# Shaping a minibinder against an HK97 gp10 family phage protein

A tryptophan sits in a loop at one edge of the binding site, beside helices lined with leucines and arginines. The site belongs to an HK97 gp10 family phage protein from Thermomonosporaceae, the target of a 63-residue helical minibinder. All structures and outcomes here are computed predictions, untested by experiment.

Target sequence: MAQRVEIAGWDRLLRRLNDLPEDIHEGAVKAITDAANDVRDETRDTVRVDTGRARDGTVARINAARLRAEVGWFDPDLYYMKFQEFGTEEITANPALTLAAQRERRRFAQRLSADVRAALEGRL

Starting binder sequence: MTDEDFDRMDELFERGRKSREGRREFQEEWERRRREAEARGDDDDLMYLGADKALFDALNLLA

Here is the predicted structure of the unmutated complex.
């Protein structure tokens, strides 16, 4: 199976968003989209250069309606990326995706706050 | 956090929309949960709590 991480898929927050002004929902969609794209780009920048297929194959998939995003390698031919991420006896770990996702998890609340406030002000 | 913990946060979120007392109750419980999640090193709970507070604060700007 290909290696991937989910950026945002908390159903409880989605239910809460159903009661909120549409501008807040639009802000949340922007935040999740930007977060996924940044994780993808940071991962692409960090994977080993001699794996150009791994860089090009790093994909973000966003489902705006469900406030859900996934980033990773979805091509079955890239199944080996889990070994690159976690390492083996013969492969030193290079956790490009894992670290990019961790950095985004720690900053996502600030991103969300900025984007929902911008949406409420009509700046999106 | 457990399902009961999430349900409590949902209840306080809703009461915080309705009154100043509810806002204070939400802020107190949120802060307690945040400290507990930090102590556990639980990045998933910390992200959820941060997102929940961002939405709570945005709604209170409209009030």
């Amino acid at each position: 199976m290909a290696q991937r991480v989910e950026i945002a898929g908390w159903d409880r927050l989605l239910r809460r968003l159903n009661d909120l002004p549409e501008d807040i929902h639009e802000g949340a969609v922007k935040a999740i989209t930007d977060a996924a794209n940044d994780v993808r780009d940071e991962t692409r920048d960090t994977v080993r250069v001699d794996t150009g297929r791994a860089r090009d194959g790093t994909v973000a998939r966003i489902n705006a309606a469900r406030l859900r995003a996934e980033v990773g390698w979805f091509d079955p031919d890239l199944y080996y990326m889990k070994f690159q991420e976690f390492g083996t006896e013969e492969i030193t770990a290079n956790p490009a995706l894992t670290l990019a996702a961790q950095r985004e998890r720690r900053r996502f609340a600030q991103r969300l706050s900025a984007d929902v406030r911008a949406a409420l002000e009509g700046r999106l | 956090m457990t399902d009961e913990d999430f349900d409590r946060m949902d209840e306080l979120f809703e009461r915080g929309r309705k009154s100043r007392e509810g806002r204070r109750e939400f802020q107190e419980e949120w802060e307690r949960r945040r400290r507990e999640a930090e102590a556990r090193g639980d990045d998933d709970d910390l992200m959820y709590l941060g997102a929940d507070k961002a939405l709570f604060d945005a709604l209170n700007l409209l009030a």

The binder's helix 3 lay along the target's nonpolar residues, while helix 1 faced target Arg12 and Arg16. Each step edited the baseline, the best design so far, and was judged against it.

## Helix 3 and the nonpolar surface

Step 1 changed Met47 to Val and Leu55 to Ala, both in helix 3, and the variant's predicted grip was looser than before. Met47 had rested against target Trp10, Arg105 and Phe108, and Leu55 against target Leu17. No reliable bound arrangement emerged, perhaps because the shorter side chains could not reach those partners.

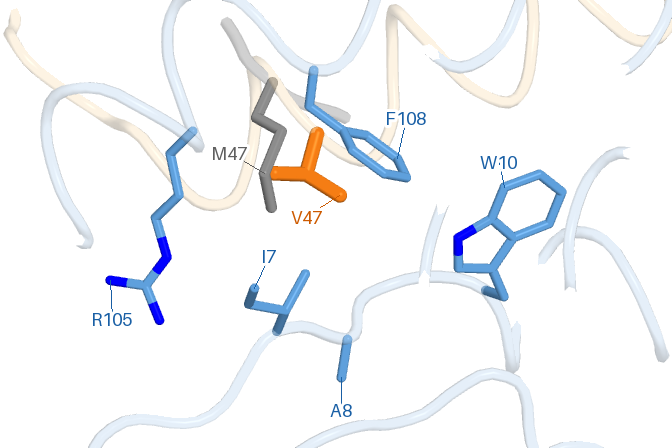
Met47 to Val near target Trp10, Arg105 and Phe108, with the old side chain gray, the new one orange and target residues blue. Throughout, dashed lines are the polar contacts of just the one model drawn; a bond that most other predictions lack is treated as absent in the text.

Step 2, Tyr48 to Met and Ala58 to Leu, left the modelled hold weaker. Position 48 traded target Leu13 for Trp10. Ala58 had only grazed the target, whereas leucine reached its Val116 and Arg117. However, binder Ala54 lost target Leu112 and binder Leu61 lost target Arg117, suggesting that helix 3 had shifted.

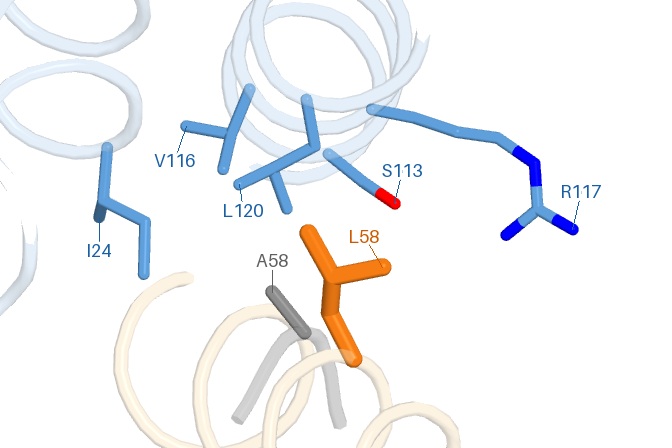
Ala58 to Leu near target Ile24, Val116, Arg117 and Leu120.

In step 3, Met47 to Glu and Gly50 to Leu hurt predicted binding. The complex could not be modelled with confidence. Glutamate brought charge to a position facing the target's aromatic rings, and leucine added bulk where glycine had skimmed target Ala109. Either could have been responsible.

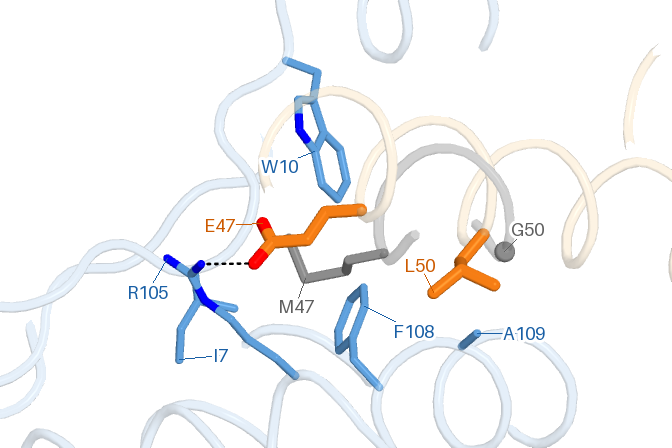
Met47 to Glu and Gly50 to Leu near target Trp10, Arg105, Phe108 and Ala109.

## Where both helices meet the target

Step 4 combined Phe6 to Trp and Asp10 to Ala in helix 1 with Leu55 to Phe, and the computed grip was tighter. Where leucine had met only target Leu17, the phenyl ring also reached Leu13, Leu20, Ile24, Ala28 and Leu112. Trp6 stayed against target Arg12, while Ala10 gave up aspartate's salt bridges to Arg12 and Arg16 but still touched the latter. Filling the hydrophobic pocket was the likeliest benefit, although no edit was tested alone. This design became the baseline.

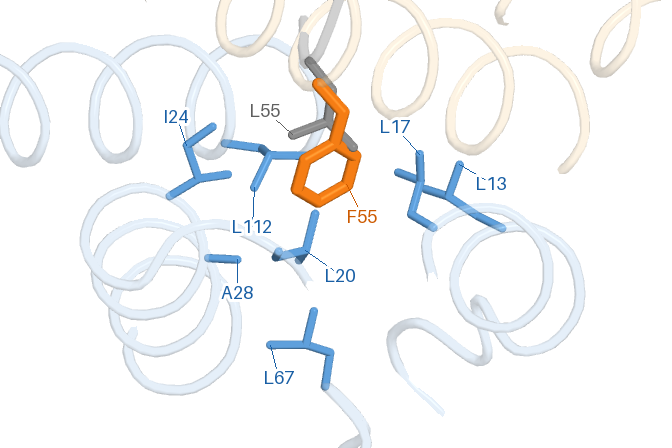
Leu55 to Phe among target Leu13, Leu17, Leu20, Ile24, Ala28 and Leu112.

Step 5, Trp6 to Gln and Ala10 to Trp, left the predicted hold about as it was. Gln6 still lay against target Arg12, and the new tryptophan covered target Leu13 as well as Arg16. Binder Asp7 gained a salt bridge to that arginine as binder Asp52 lost its own. Gains and losses may have cancelled, and the baseline was kept.

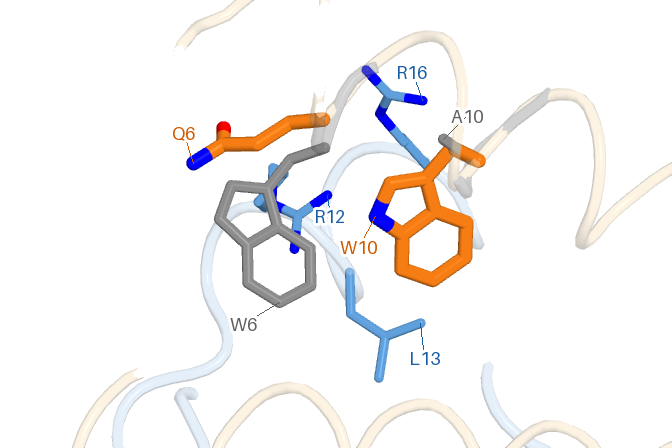
Ala10 to Trp and Trp6 to Gln beside target Arg12, Leu13 and Arg16.

Step 6 changed Phe13 to Glu in helix 1 and Met47 to Gln, which was expected to hurt binding. Glu13 replaced packing against target Arg16 and Leu17 with a salt bridge to Arg16. Glutamine, close to methionine in length but polar, only brushed target Trp10, Arg105 and Phe108. The new ion pair apparently did not repay the lost packing.

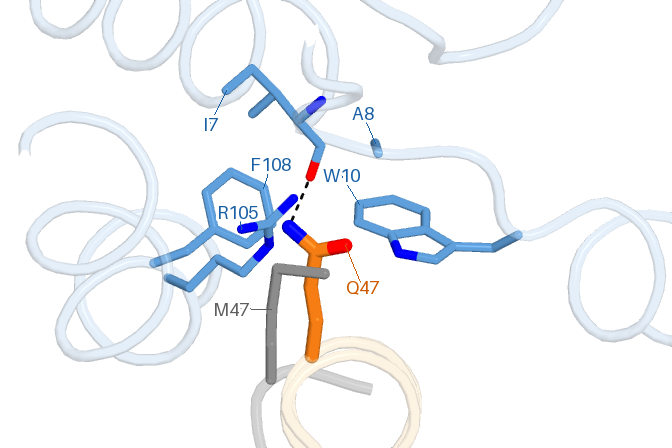
Met47 to Gln near target Trp10, Arg105 and Phe108.

Step 7, Ala10 to Glu and Asp57 to Gly, gave a looser modelled grip. Glu10 kept contact with target Arg16 and added a salt bridge to Arg12, but binder Leu62 lost target Ile24. Position 57 made no lasting target contact in either form. Glycine, which favors helices poorly, may have destabilized helix 3.

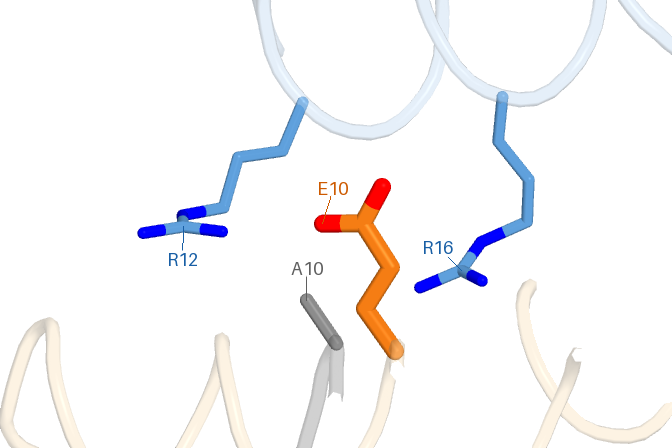
Ala10 to Glu beside target Arg12 and Arg16.

In step 8, Trp6 to Phe, Met47 to Leu and Phe55 to Ala left the predicted hold far weaker. No dependable complex was obtained. Phe6 had been compatible with target Arg12 at the start, so suspicion fell on helix 3. Alanine could not fill the pocket around target Ile24, and branched leucine may have fitted poorly beside target Phe108.

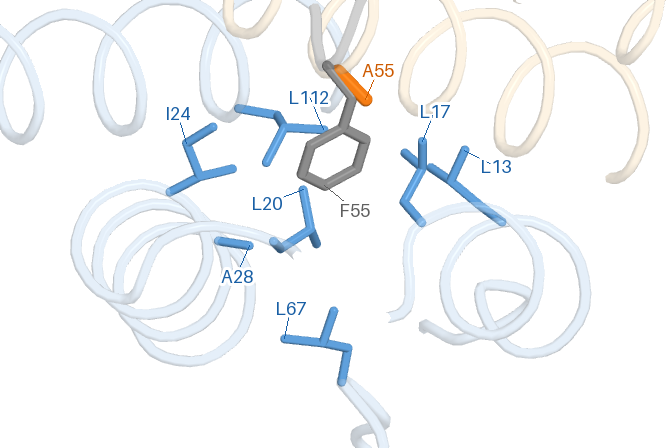
Phe55 to Ala among target Leu13, Leu17, Leu20, Ile24, Ala28 and Leu112.

Step 9, Ala10 to Trp and Gly50 to Val, greatly hurt computed binding. The tryptophan lay against target Arg16 and Leu17, and valine pressed on target Ala109, while binder Phe55 lost target Leu20. Step 5 had tolerated the same tryptophan, which pointed to crowding at position 50. That variant also carried Gln6, however, so the comparison was imperfect.

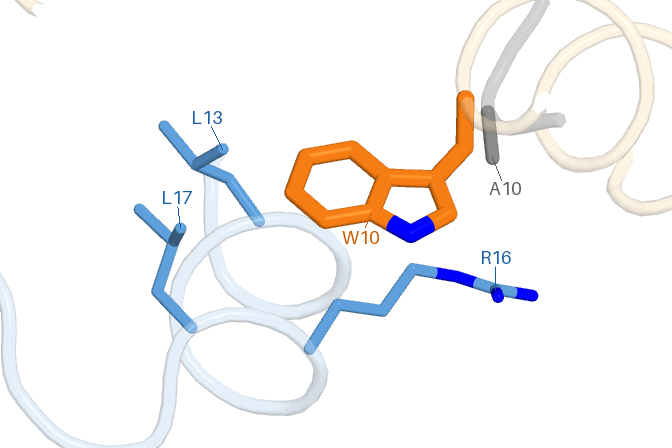
Ala10 to Trp beside target Leu13, Arg16 and Leu17.

## Along the length of helix 3

Step 10 changed Asp44 to Gln and Phe55 to His, and the predicted grip was much looser. The model found no convincing placement for the binder. Neutral glutamine could not reproduce aspartate's salt bridge to target Arg105. Histidine kept a ring at position 55, but its polar nitrogens were probably ill suited to a leucine-rich pocket.

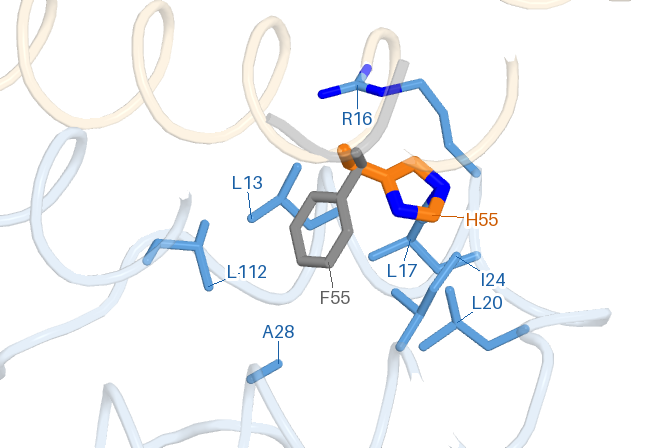
Phe55 to His among target Leu13, Leu17, Leu20, Ile24 and Leu112.

Step 11 joined Glu14 to Leu in helix 1 with Ala51 to Gln and Ala58 to Met, leaving the expected hold far weaker. Glu14 had grazed target Arg16 and Leu17, Ala51 had grazed target Ala109 and Leu112, and Ala58 had rested on target Ile24. The variant's bound position was uncertain. Long side chains in place of the alanines may have kept helix 3 from seating.

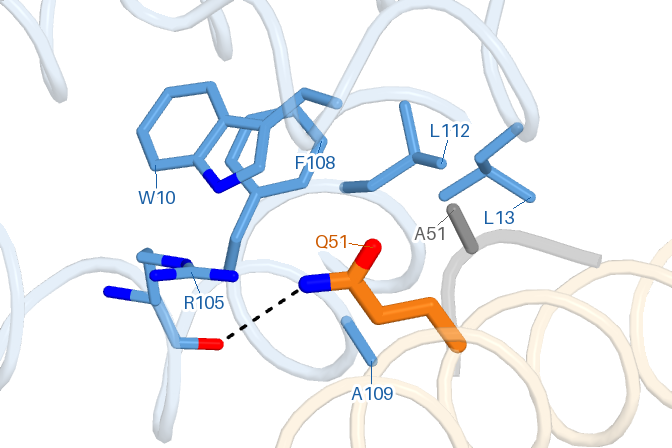
Ala51 to Gln near target Trp10, Phe108, Ala109 and Leu112.

In step 12, Trp6 to Phe, Ala10 to Asp and Asp52 to Tyr hurt predicted binding. Phe6 retained target Arg12, and Asp10 touched Arg16 and added a backbone hydrogen bond with it. Tyr52 exchanged a salt bridge to target Arg16 for contact with target Leu13, which binder Phe55 lost. The tyrosine may have competed with the neighboring ring.

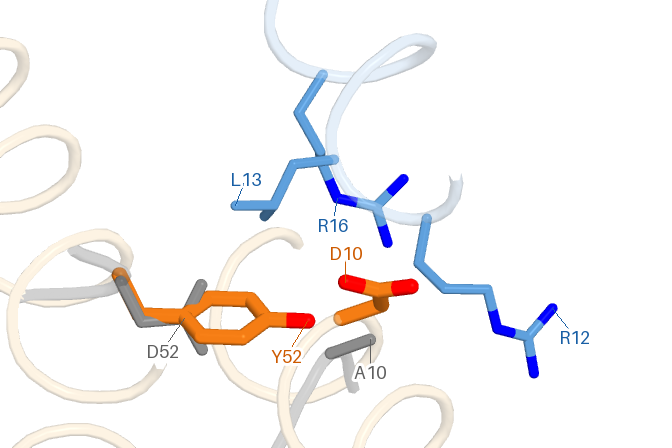
Ala10 to Asp and Asp52 to Tyr near target Arg12, Leu13 and Arg16.

Step 13, Met47 to Val and Leu62 to Val, gave a far looser computed grip. As in step 1, a Val47 variant yielded no trustworthy complex. Leu62 had lain against target Pro21, Ile24 and Leu120, so the edits plausibly shortened anchors at both ends of helix 3.

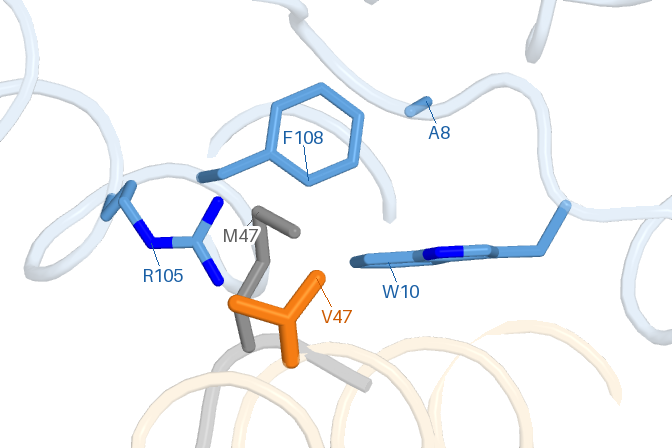
Met47 to Val near target Ala8, Trp10, Arg105 and Phe108.

## Around the target's Arg16

Step 14, Glu14 to Met and Asp52 to Ala, left the modelled hold weaker. Methionine, like glutamate, only skimmed target Arg16 and Leu17. Ala52 lost the salt bridge to Arg16, and binder Phe55 traded target Leu13 for Trp10. Step 5 had lost that bridge without penalty, so removing both acids near the arginine may have mattered more.

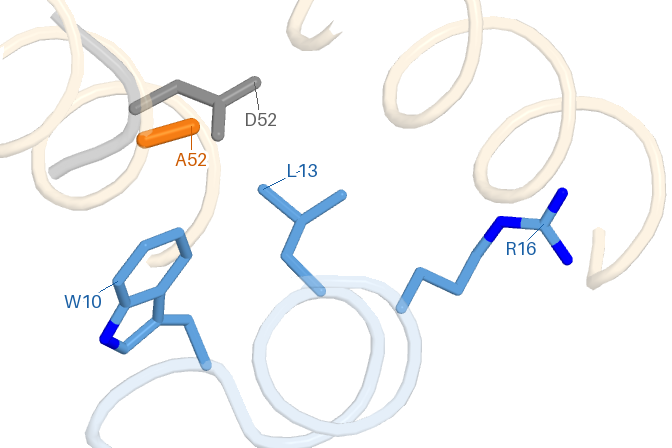
Asp52 to Ala near target Trp10, Leu13 and Arg16.

In step 15, Phe13 to Val and Arg17 to Gln, both in helix 1, helped predicted binding. Position 13 moved from target Arg16 and Leu17 to Leu13, and position 17 had no persistent contact before or after. Binder Asp3 and Ala10 gained packing against target Arg12, and binder Asp7 took over from Asp52 in pairing with Arg16. The smaller valine may have let helix 1 settle, or losing a positive charge may have suited this arginine-rich surface. The variant became the baseline.

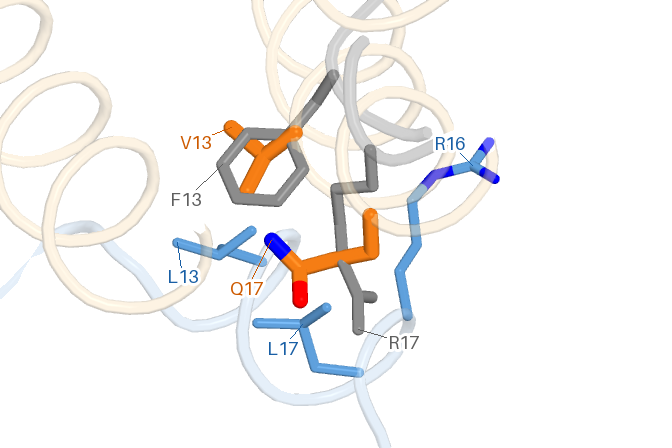
Phe13 to Val and Arg17 to Gln near target Leu13, Arg16 and Leu17.

## The tryptophan loop and Arg12

Step 16 changed Tyr48 to Lys and Gly50 to Trp, and the predicted grip was far looser. Tyr48 had come to lie on target Gly9 and Trp10, hydrogen bonding to the backbone of Ala8. Lysine merely brushed target Ala8 and Arg12, whose charge may have repelled it. Despite its size, Trp50 only grazed target Ala109, and binder Asp3 lost its salt bridge to target Arg12.

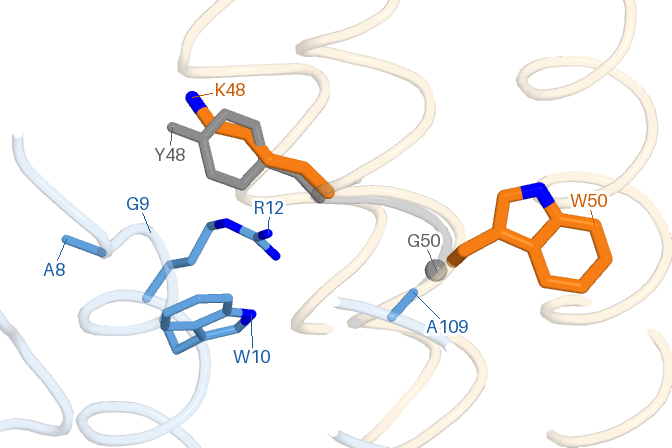
Tyr48 to Lys and Gly50 to Trp near target Ala8, Gly9, Trp10, Arg12 and Ala109.

Step 17, Asp3 to Asn in helix 1 and Tyr48 to Leu, left the computed hold tighter. Leucine preserved the packing against target Gly9 and Trp10 without tyrosine's hydrogen bond. Asn3 replaced a salt bridge to target Arg12 with a hydrogen bond, and binder Asp7 switched from Arg16 to Arg12. These contacts did not clearly explain the gain. Both edits were kept.

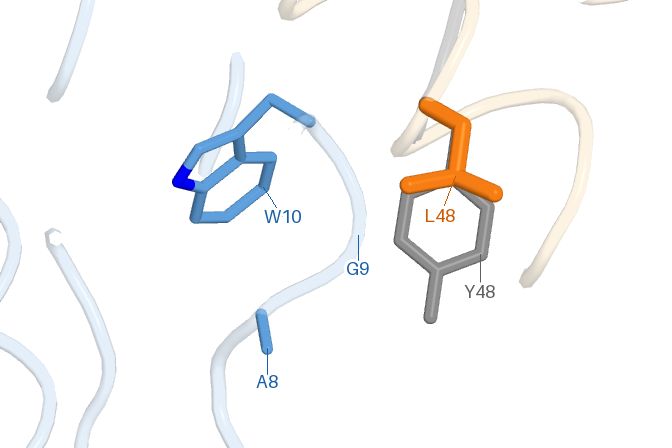
Tyr48 to Leu beside target Ala8, Gly9 and Trp10.

## What the target wants from a binder

The best design combined the edits of steps 4, 15 and 17. It was predicted to bind far better than the starting design, with a confidently modelled interface.

Final binder sequence: MTNEDWDRMAELVERGQKSREGRREFQEEWERRRREAEARGDDDDLMLLGADKAFFDALNLLA

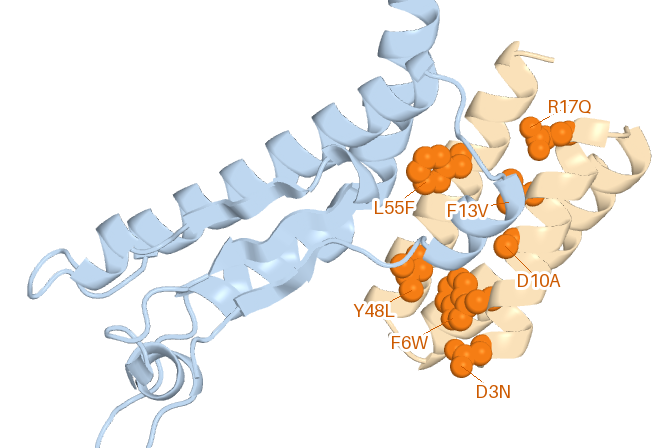
The final complex, with the target pale blue, the binder pale orange and side chains that differ from the start as orange spheres.

The predictions favored a hydrophobic face on helix 3, centered on Phe55 among target Trp10, Leu13, Leu20, Ile24, Ala28 and Leu112. Binder Met47 belonged against target Arg105 and Phe108, Leu48 against the tryptophan loop, and Leu62 against target Pro21, Ile24 and Leu120. Between them, the models preferred small residues at binder positions 50, 51 and 58.

At the edges, the favored design paired binder Asp7, Glu14, Asp43 and Asp44 with target Arg12, Arg16, Arg106 and Arg105, respectively. Binder Asn3 and Trp6 also met target Arg12, while compact Ala10 and Val13 lay against target Leu13.

Because edits always came in groups, these preferences remain inferences. The predictions argued against replacing Met47, shrinking position 55 or making it polar, enlarging Gly50, and trading nonpolar packing for an extra salt bridge.